# Shaping a minibinder for a cupin protein

The target is a cupin domain-containing protein from unclassified Halobacteriales, possibly just one domain of it.

Target sequence: MSEQASTPQIRRVEDIEYESVGAADGMEKGVLVGEEHGAPNLAIRRFTLAPGGSVPRHTNEIEHEQYVLEGEYVVGIDDTEYTVSAGDTLHIPAGVVHWYRNEGDEQGAFLCAVPTGDDEIKLVE

Starting binder, 87 residues: SEEFSEEELRRVLRRLRRMLREAEERGEELFARWLRRLIRRVRRYLRGGEEEAAAGAEEDGFSERQFNRIARAVLNGDDIEQEFFNI

Co-folded model of the target and the binder:
């Protein structure tokens, strides 16, 4: 259960540290706020996907809810491909295979909300 | 500043090389490629110290903070596959 000691946080845009996602081409991840910042139940992450970037097929043990901030790119979920663009919202259920490809010439970006705690990510050939 | 001693870096290198052999045996091509990038960074530190390794950060895609976290995890015996893939 969440701890009573949570303290209000303002995370300034310039303080967000982005890191490359090793399994992806052209993807960076920044944790906007999450467990390491005292948020007990939810984390919000921002991902960017460069033009021509991609993420291979994989699963997560936790669900993801995403809100597209920028660009237009392809998301594969199970056997279906979706083209998503700024303003769209996605739900990716726990355990479901998904992948990304930015076939455009502009950066894609999305917010991703996830439960805190452990996750196991598996690549799917 | 020096985050890791030479002894620590050599230990990281040995452990990464073992992980690489295992990844290759399992046919995990993307993970193996990522491990080779890490090994290249460690070898840079061992050859030329912090200045040369830091200068190469853009080329191998690891920020210094990211690399240090991964290297520490290797020294601790932690599983680093989740550092490779974190979506």
């Amino acid at each position: 259960m969440s701890e009573q000691a949570s303290t209000p946080q303002i995370r300034r845009v310039e303080d967000i540290e982005y890191e490359s996602v090793g399994a992806a081409d052209g993807m960076e991840k920044g944790v906007l706020v999450g467990e390491e910042h005292g948020a007990p139940n939810l984390a919000i992450r921002r991902f960017t996907l460069a033009p021509g970037g991609s993420v291979p097929r994989h699963t997560n043990e936790i669900e993801h809810e995403q809100y597209v901030l920028e660009g237009e790119y392809v998301v594969g979920i199970d056997d279906t491909e979706y083209t998503v663009s700024a303003g769209d919202t996605l739900h990716i259920p726990a355990g479901v295979v998904h992948w990304y490809r930015n076939e455009g010439d502009e950066q894609g970006a999305f917010l991703c909300a996830v439960p805190t705690g452990d996750d196991e990510i598996k690549l799917v050939e | 500043s020096e985050e890791f001693s030479e002894e620590e870096l050599r230990r990281v290198l040995r452990r990464l090389r073992r992980m690489l052999r295992e990844a290759e045996e399992r046919g995990e091509e993307l993970f193996a490629r990522w491990l080779r990038r890490l090994i290249r960074r460690v070898r840079r530190y061992l050859r030329g110290g912090e200045e040369e390794a830091a200068a190469g950060a853009e080329e191998d895609g690891f920020s210094e903070r990211q690399f240090n976290r991964i290297a520490r995890a290797v020294l601790n015996g932690d599983d680093i596959e989740q550092e490779f893939f974190n979506i």

The site combines the target's loop from E17 to D25, which carries several acidic side chains, with P56 and the strand residues K29, R45, F47, V55, H58, I121 and L123.

Every structure and binding verdict here comes from computation, not measurement. Each candidate makes substitutions in the incumbent, the best binder so far.

## 1. N86D

Q: Binder loop residue N86 touches and hydrogen-bonds to target K29. What does N86D do to the interaction?

A: Nothing notable; the predicted interaction holds. Aspartate forms a salt bridge with K29 instead, apparently an even trade. The starting design remains the incumbent.

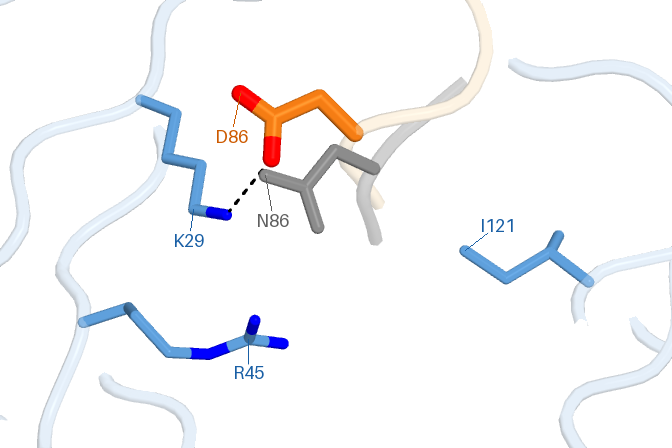
N86D beside target K29, R45 and I121, with the old side chain gray, the new one orange and target residues blue. Throughout, dashed lines are the polar contacts of just the one model drawn; a bond that most other predictions lack is treated as absent in the text.

## 2. Q82L

Q: Binder loop residue Q82 has no lasting target contact. Should Q82L be considered a gain-of-binding variant?

A: No, predicted binding is about the same. Leucine finds no steady partner either, and binder F84 loses contact with target L123. Q82 stays.

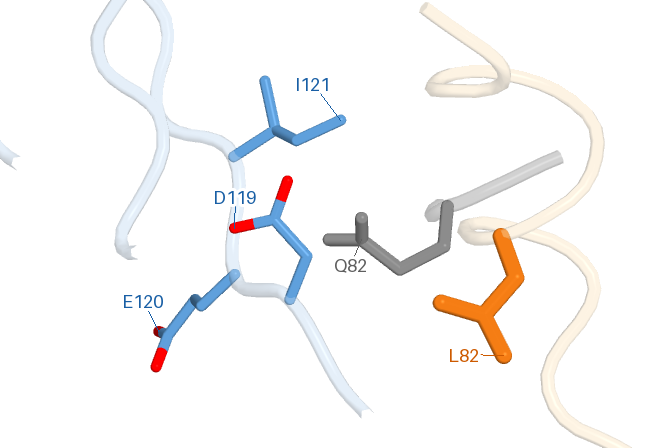
Q82L with target D119, E120 and I121.

## 3. R69E

Q: R69, in binder helix 3, forms a salt bridge with target E19. Would dropping R69E mean missing a better binder?

A: No, drop it; predicted binding declines. The bridge disappears and nothing replaces it, suggesting that this acidic patch prefers a positive partner.

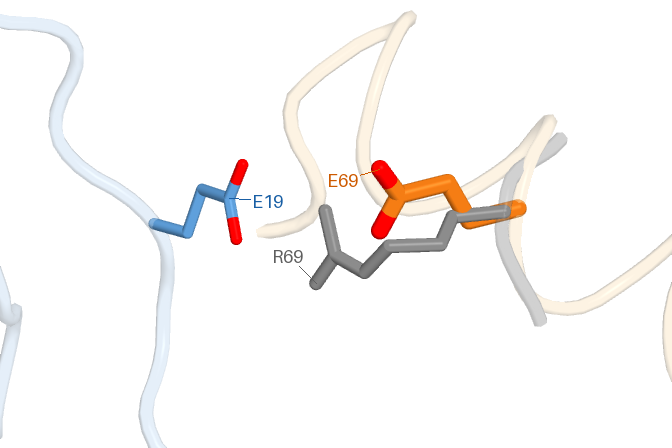
R69E with target E19.

## 4. Q66H

Q: Q66, in binder helix 3, rests against target E19 and hydrogen-bonds to target S20. Does Q66H push affinity up or down?

A: Neither direction, the prediction suggests. Histidine keeps the E19 contact without the hydrogen bonds, so those bonds seem dispensable here. Q66 stays.

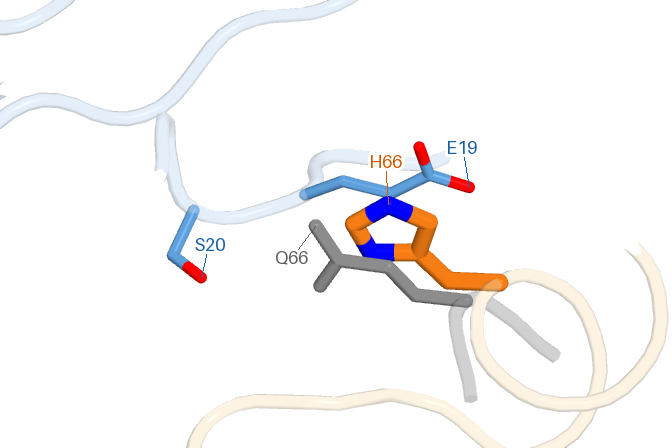
Q66H with target E19 and S20.

## 5. I87F

Q: The binder's terminal residue, I87, touches target V21 and H58. What does I87F do to the interaction?

A: It tightens the predicted interaction, and this candidate becomes the incumbent. Phenylalanine keeps both contacts and adds target A23, F47, V55 and I121, probably filling a largely hydrophobic pocket more completely. Binder N86 also gains a hydrogen bond to the target's G22 backbone.

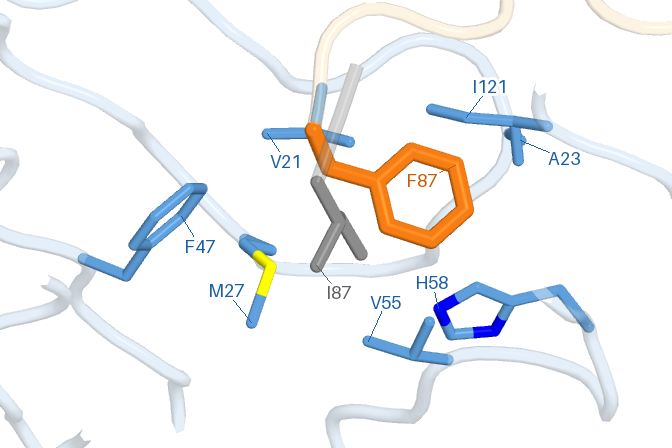
I87F among target V21, A23, F47, V55, H58 and I121.

## 6. S63A+F85L

Q: In the binder's loops, S63 grazes target Y18 and E19, while F85 lies against target I121 and L123. Is S63A+F85L a gain-of-binding variant?

A: Yes, it gains predicted binding, and both substitutions carry forward. Alanine grazes Y18, and leucine keeps both hydrophobic partners. Binder R65 gains a salt bridge to target E19. Binder F87 gains a backbone hydrogen bond to target K29 and trades target F47 for P56. The smaller leucine may let the tail settle, but neither substitution is tested alone.

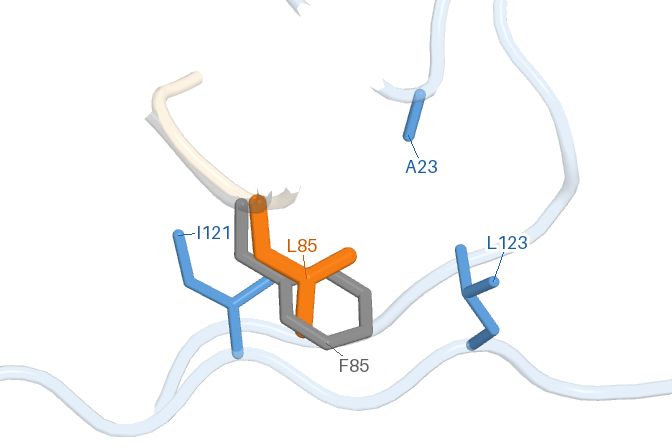
F85L with target A23, I121 and L123.

## 7. G61P+E81R

Q: In the binder's loops, G61's backbone hydrogen-bonds to target S20, and E81 has no stable target contact. Would skipping G61P+E81R mean missing a better binder?

A: Yes, keep it; it is predicted to bind better and becomes the incumbent. Proline retains the bond and nestles against S20. Binder R37 gains a salt bridge to target D25, while binder F87 leaves target P56. R81 finds no steady partner. Loop stiffening or reduced negative charge could each contribute.

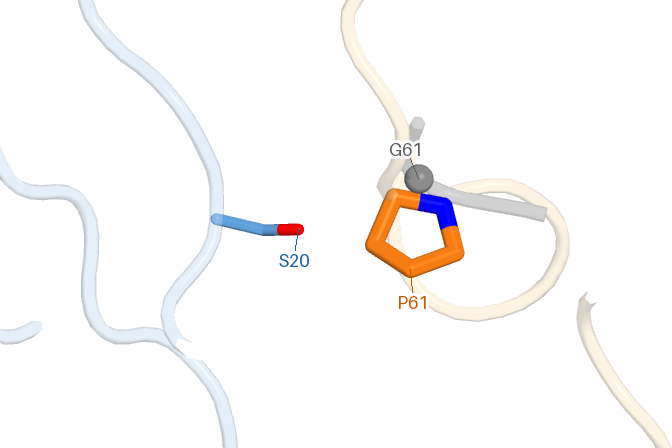
G61P with target S20.

## 8. F62Y

Q: Binder loop residue F62 only brushes target S20. Which way does F62Y move affinity?

A: Down, by prediction, so F62 stays. Tyrosine reaches target E17, but binder Q66 loses a hydrogen bond to S20, and binder R37 exchanges its bridge with target D25 for a bond to the target's G22 backbone. The added hydroxyl may shift the fit unfavorably.

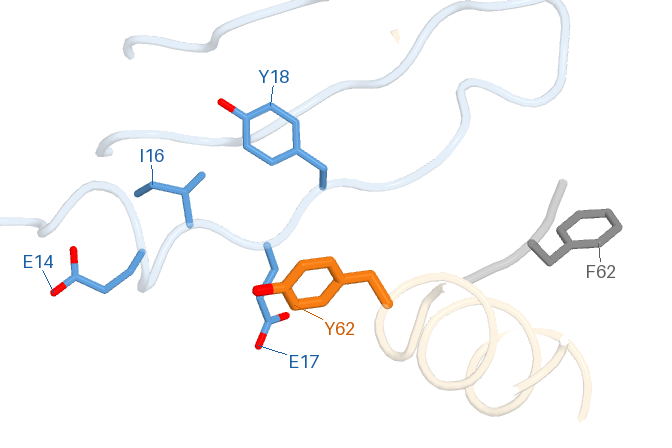
F62Y, with the old binder laid onto the new pose, near target E14, I16, E17 and Y18.

## 9. W34F+Q66E

Q: W34, in binder helix 2, covers target G22, while binder Q66 engages target E19 and S20. How does W34F+Q66E affect the interaction?

A: It greatly loosens the predicted interaction and is discarded. Both positions keep their contacts, but glutamate puts negative charge beside E19. Binder R33 loses its bridge to target D25, and binder F84 its backbone bond to G22. Repulsion is plausible, though the smaller ring may also matter.

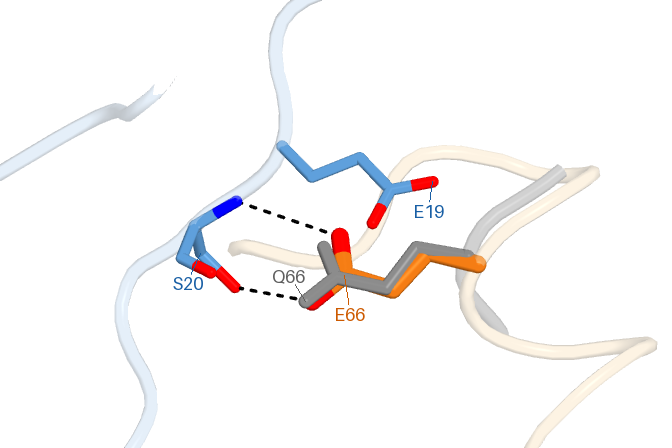
Q66E with target E19 and S20.

## 10. R65Y+L85K

Q: R65, in binder helix 3, forms a salt bridge with target E17, and binder L85 contacts target I121 and L123. Does R65Y+L85K count as a gain of binding?

A: No, it loses predicted binding, and the incumbent stands. Tyrosine touches E17 without pairing charges, and lysine trades hydrophobic packing for a hydrogen bond to the I121 backbone. Either loss could be responsible.

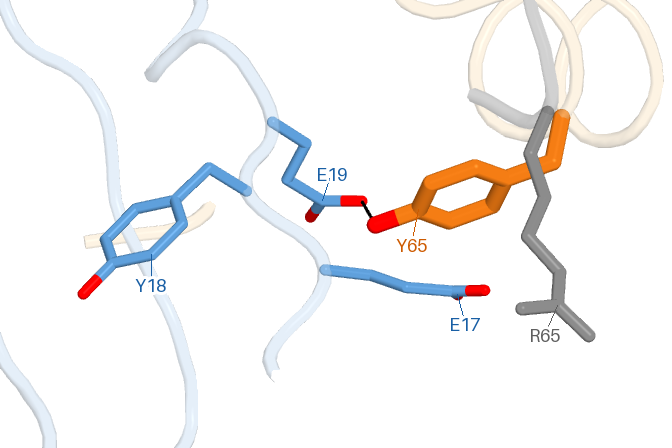
R65Y with target E17, Y18 and E19.

## 11. E83D+F84K

Q: In the binder's tail, E83 skims target G22. Binder F84 pairs backbones with target G22 and A23 and leans on them and L123. Would omitting E83D+F84K cost us a better binder?

A: No, omit it; predicted binding falls sharply. The binder cannot be placed reliably, so there are no trustworthy contacts to explain why. Losing the aromatic ring is one possibility.

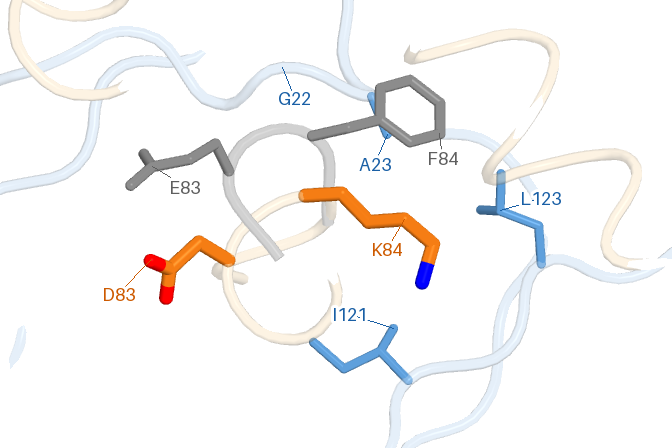
E83D+F84K with target G22, A23, I121 and L123.

## 12. E83Y+F87Y

Q: Binder E83 skims target G22, and binder F87 sits among target V21, A23, V55, H58 and I121. Does E83Y+F87Y raise or lower affinity?

A: It lowers predicted affinity greatly and is set aside. Y83 still only skims G22. Y87 keeps H58 and I121 but shifts toward target F47, N60 and H64, losing backbone bonds to target K29 and R45. Its hydroxyl may suit the original pocket poorly, although that effect is not isolated.

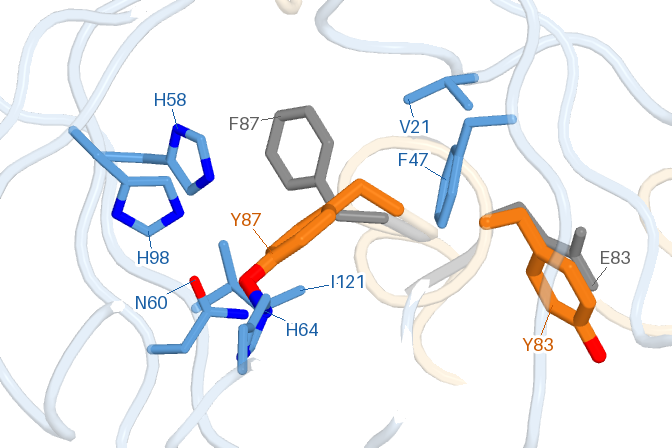
E83Y+F87Y with target V21, F47, H58, N60, H64 and I121.

## 13. L30A+Q66L

Q: L30, in binder helix 2, touches target P56, and binder Q66 engages target E19 and S20. What does L30A+Q66L do to the interaction?

A: It loosens the modelled interaction severely, so neither is kept. Alanine loses P56, leucine touches E19 without bonding to S20, and binder R33 and R37 both release target D25. Since Q66H sheds the S20 bonds harmlessly, disturbed helix 2 contacts may matter more.

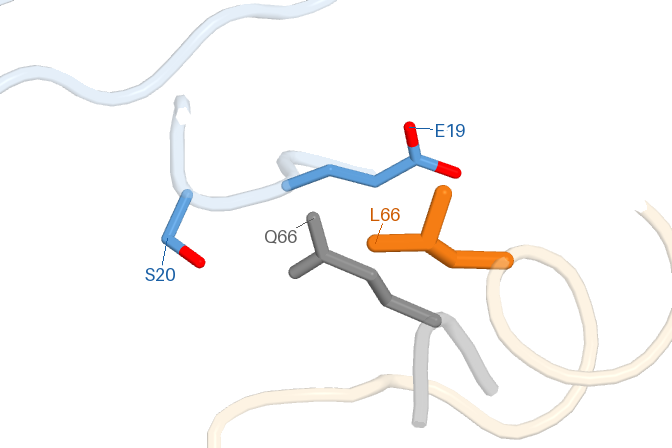
Q66L with target E19 and S20.

## 14. P61G+L85F

Q: Binder P61 sits against target S20, and binder L85 against target I121 and L123. Is restoring the original residues with P61G+L85F a gain of binding?

A: No, predicted binding weakens, and the incumbent stays. Glycine loses the S20 packing, while phenylalanine keeps both partners. Binder R37 loses its bridge to target D25, and binder F87 its bond to target K29. With binder A63 and R81 still present, at least one of P61 and L85 appears useful.

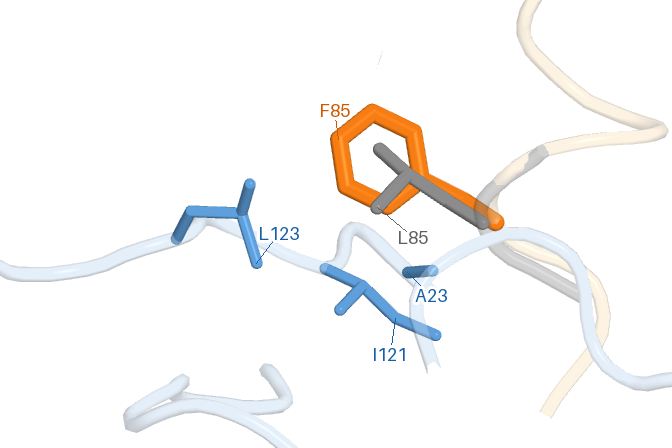
L85F with target A23, I121 and L123.

## 15. R65N+Q66R

Q: Binder R65 pairs with target E17, and binder Q66 with target E19 and S20. Would passing over R65N+Q66R mean missing a better binder?

A: No, pass it over; computed binding drops steeply. Asparagine hydrogen-bonds to E17 and arginine bridges to E19, but binder helix 2 loses its contacts with target P56 and D25. The new bridge apparently cannot offset these losses and that of the E17 bridge.

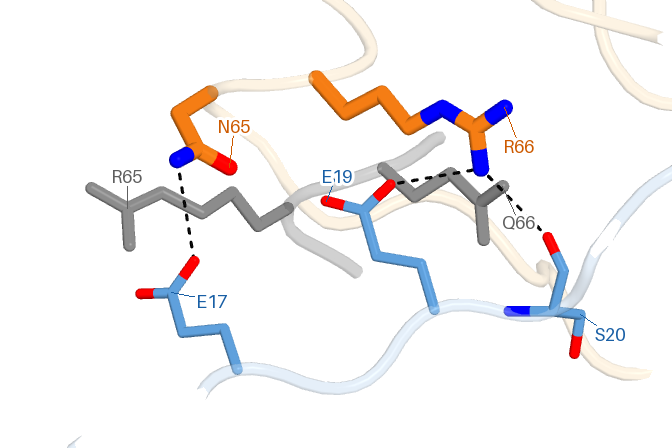
R65N+Q66R with target E17, E19 and S20.

## 16. P61A+F84Y

Q: Binder P61 contacts target S20, and binder F84 lies along target G22, A23 and L123. Does P61A+F84Y push affinity up or down?

A: Far down, in the prediction, so neither carries forward. Alanine scarcely reaches S20, and tyrosine keeps the backbone pairing but loses L123. Binder helix 2 again releases target P56 and D25. A looser loop or a more polar ring could be responsible.

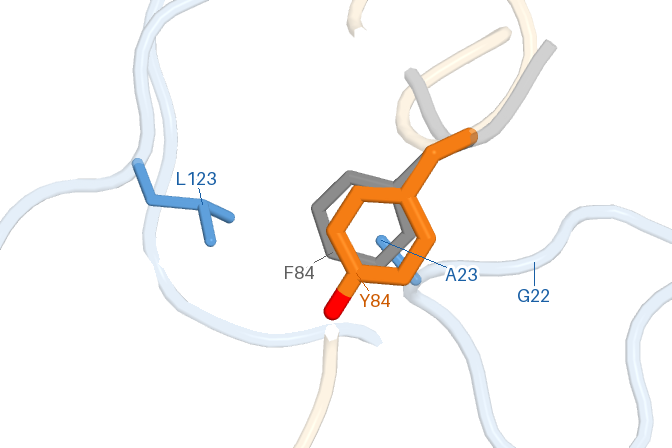
F84Y with target G22, A23 and L123.

## 17. W34H+L85F

Q: Binder W34 covers target G22, and binder L85 meets target I121 and L123. How does W34H+L85F change the interaction?

A: It loosens the predicted interaction drastically and is rejected. The binder's placement is too uncertain to read contacts from. L85F accompanies a smaller decline in candidate 14, which casts suspicion on the smaller, more polar histidine without proving it responsible.

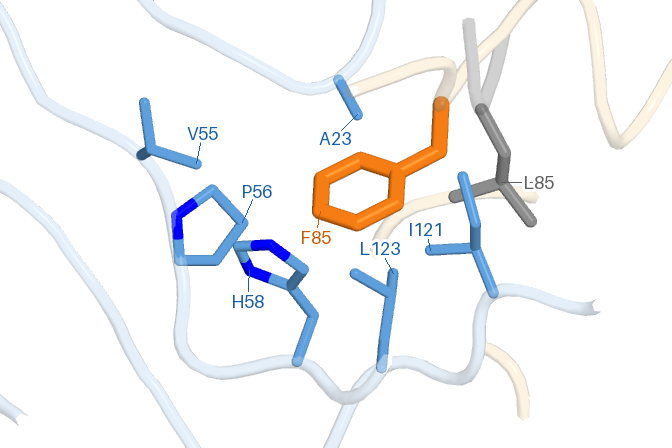
L85F with target A23, V55, P56, H58, I121 and L123.

## What the target wants

The best design is candidate 7, carrying G61P+S63A+E81R+F85L+I87F. It is predicted to bind far better than the start, with a confidently modelled interface.

Its sequence: SEEFSEEELRRVLRRLRRMLREAEERGEELFARWLRRLIRRVRRYLRGGEEEAAAGAEEDPFAERQFNRIARAVLNGDDIRQEFLNF

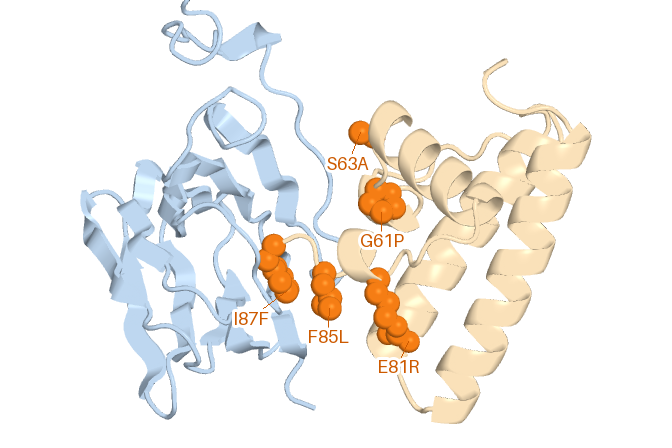
The whole final complex, with the target pale blue, the binder pale orange and side chains that differ from the start as orange spheres.

The predictions favor a hydrophobic binder tail. Phenylalanine at 87, the only improvement isolated by a single substitution, fills the pocket around target V21, V55 and H58. Leucine at 85 covers target I121 and L123, and phenylalanine at 84 pairs backbones with target G22 and A23.

Along the acidic loop they favor arginines: binder R65 for target E17, binder R69 for target E19, and binder R33 and R37 for target D25. Binder L30, W34 and P61 add nonpolar packing, while position 66 accepts glutamine or histidine.

They disfavor glutamate at binder position 69 and tyrosine at 62. On the less certain evidence of paired substitutions, they also disfavor tyrosine at 84 or 87, lysine at 84 or 85, smaller residues at 30 or 34, replacing R65, and glutamate, leucine or arginine at 66.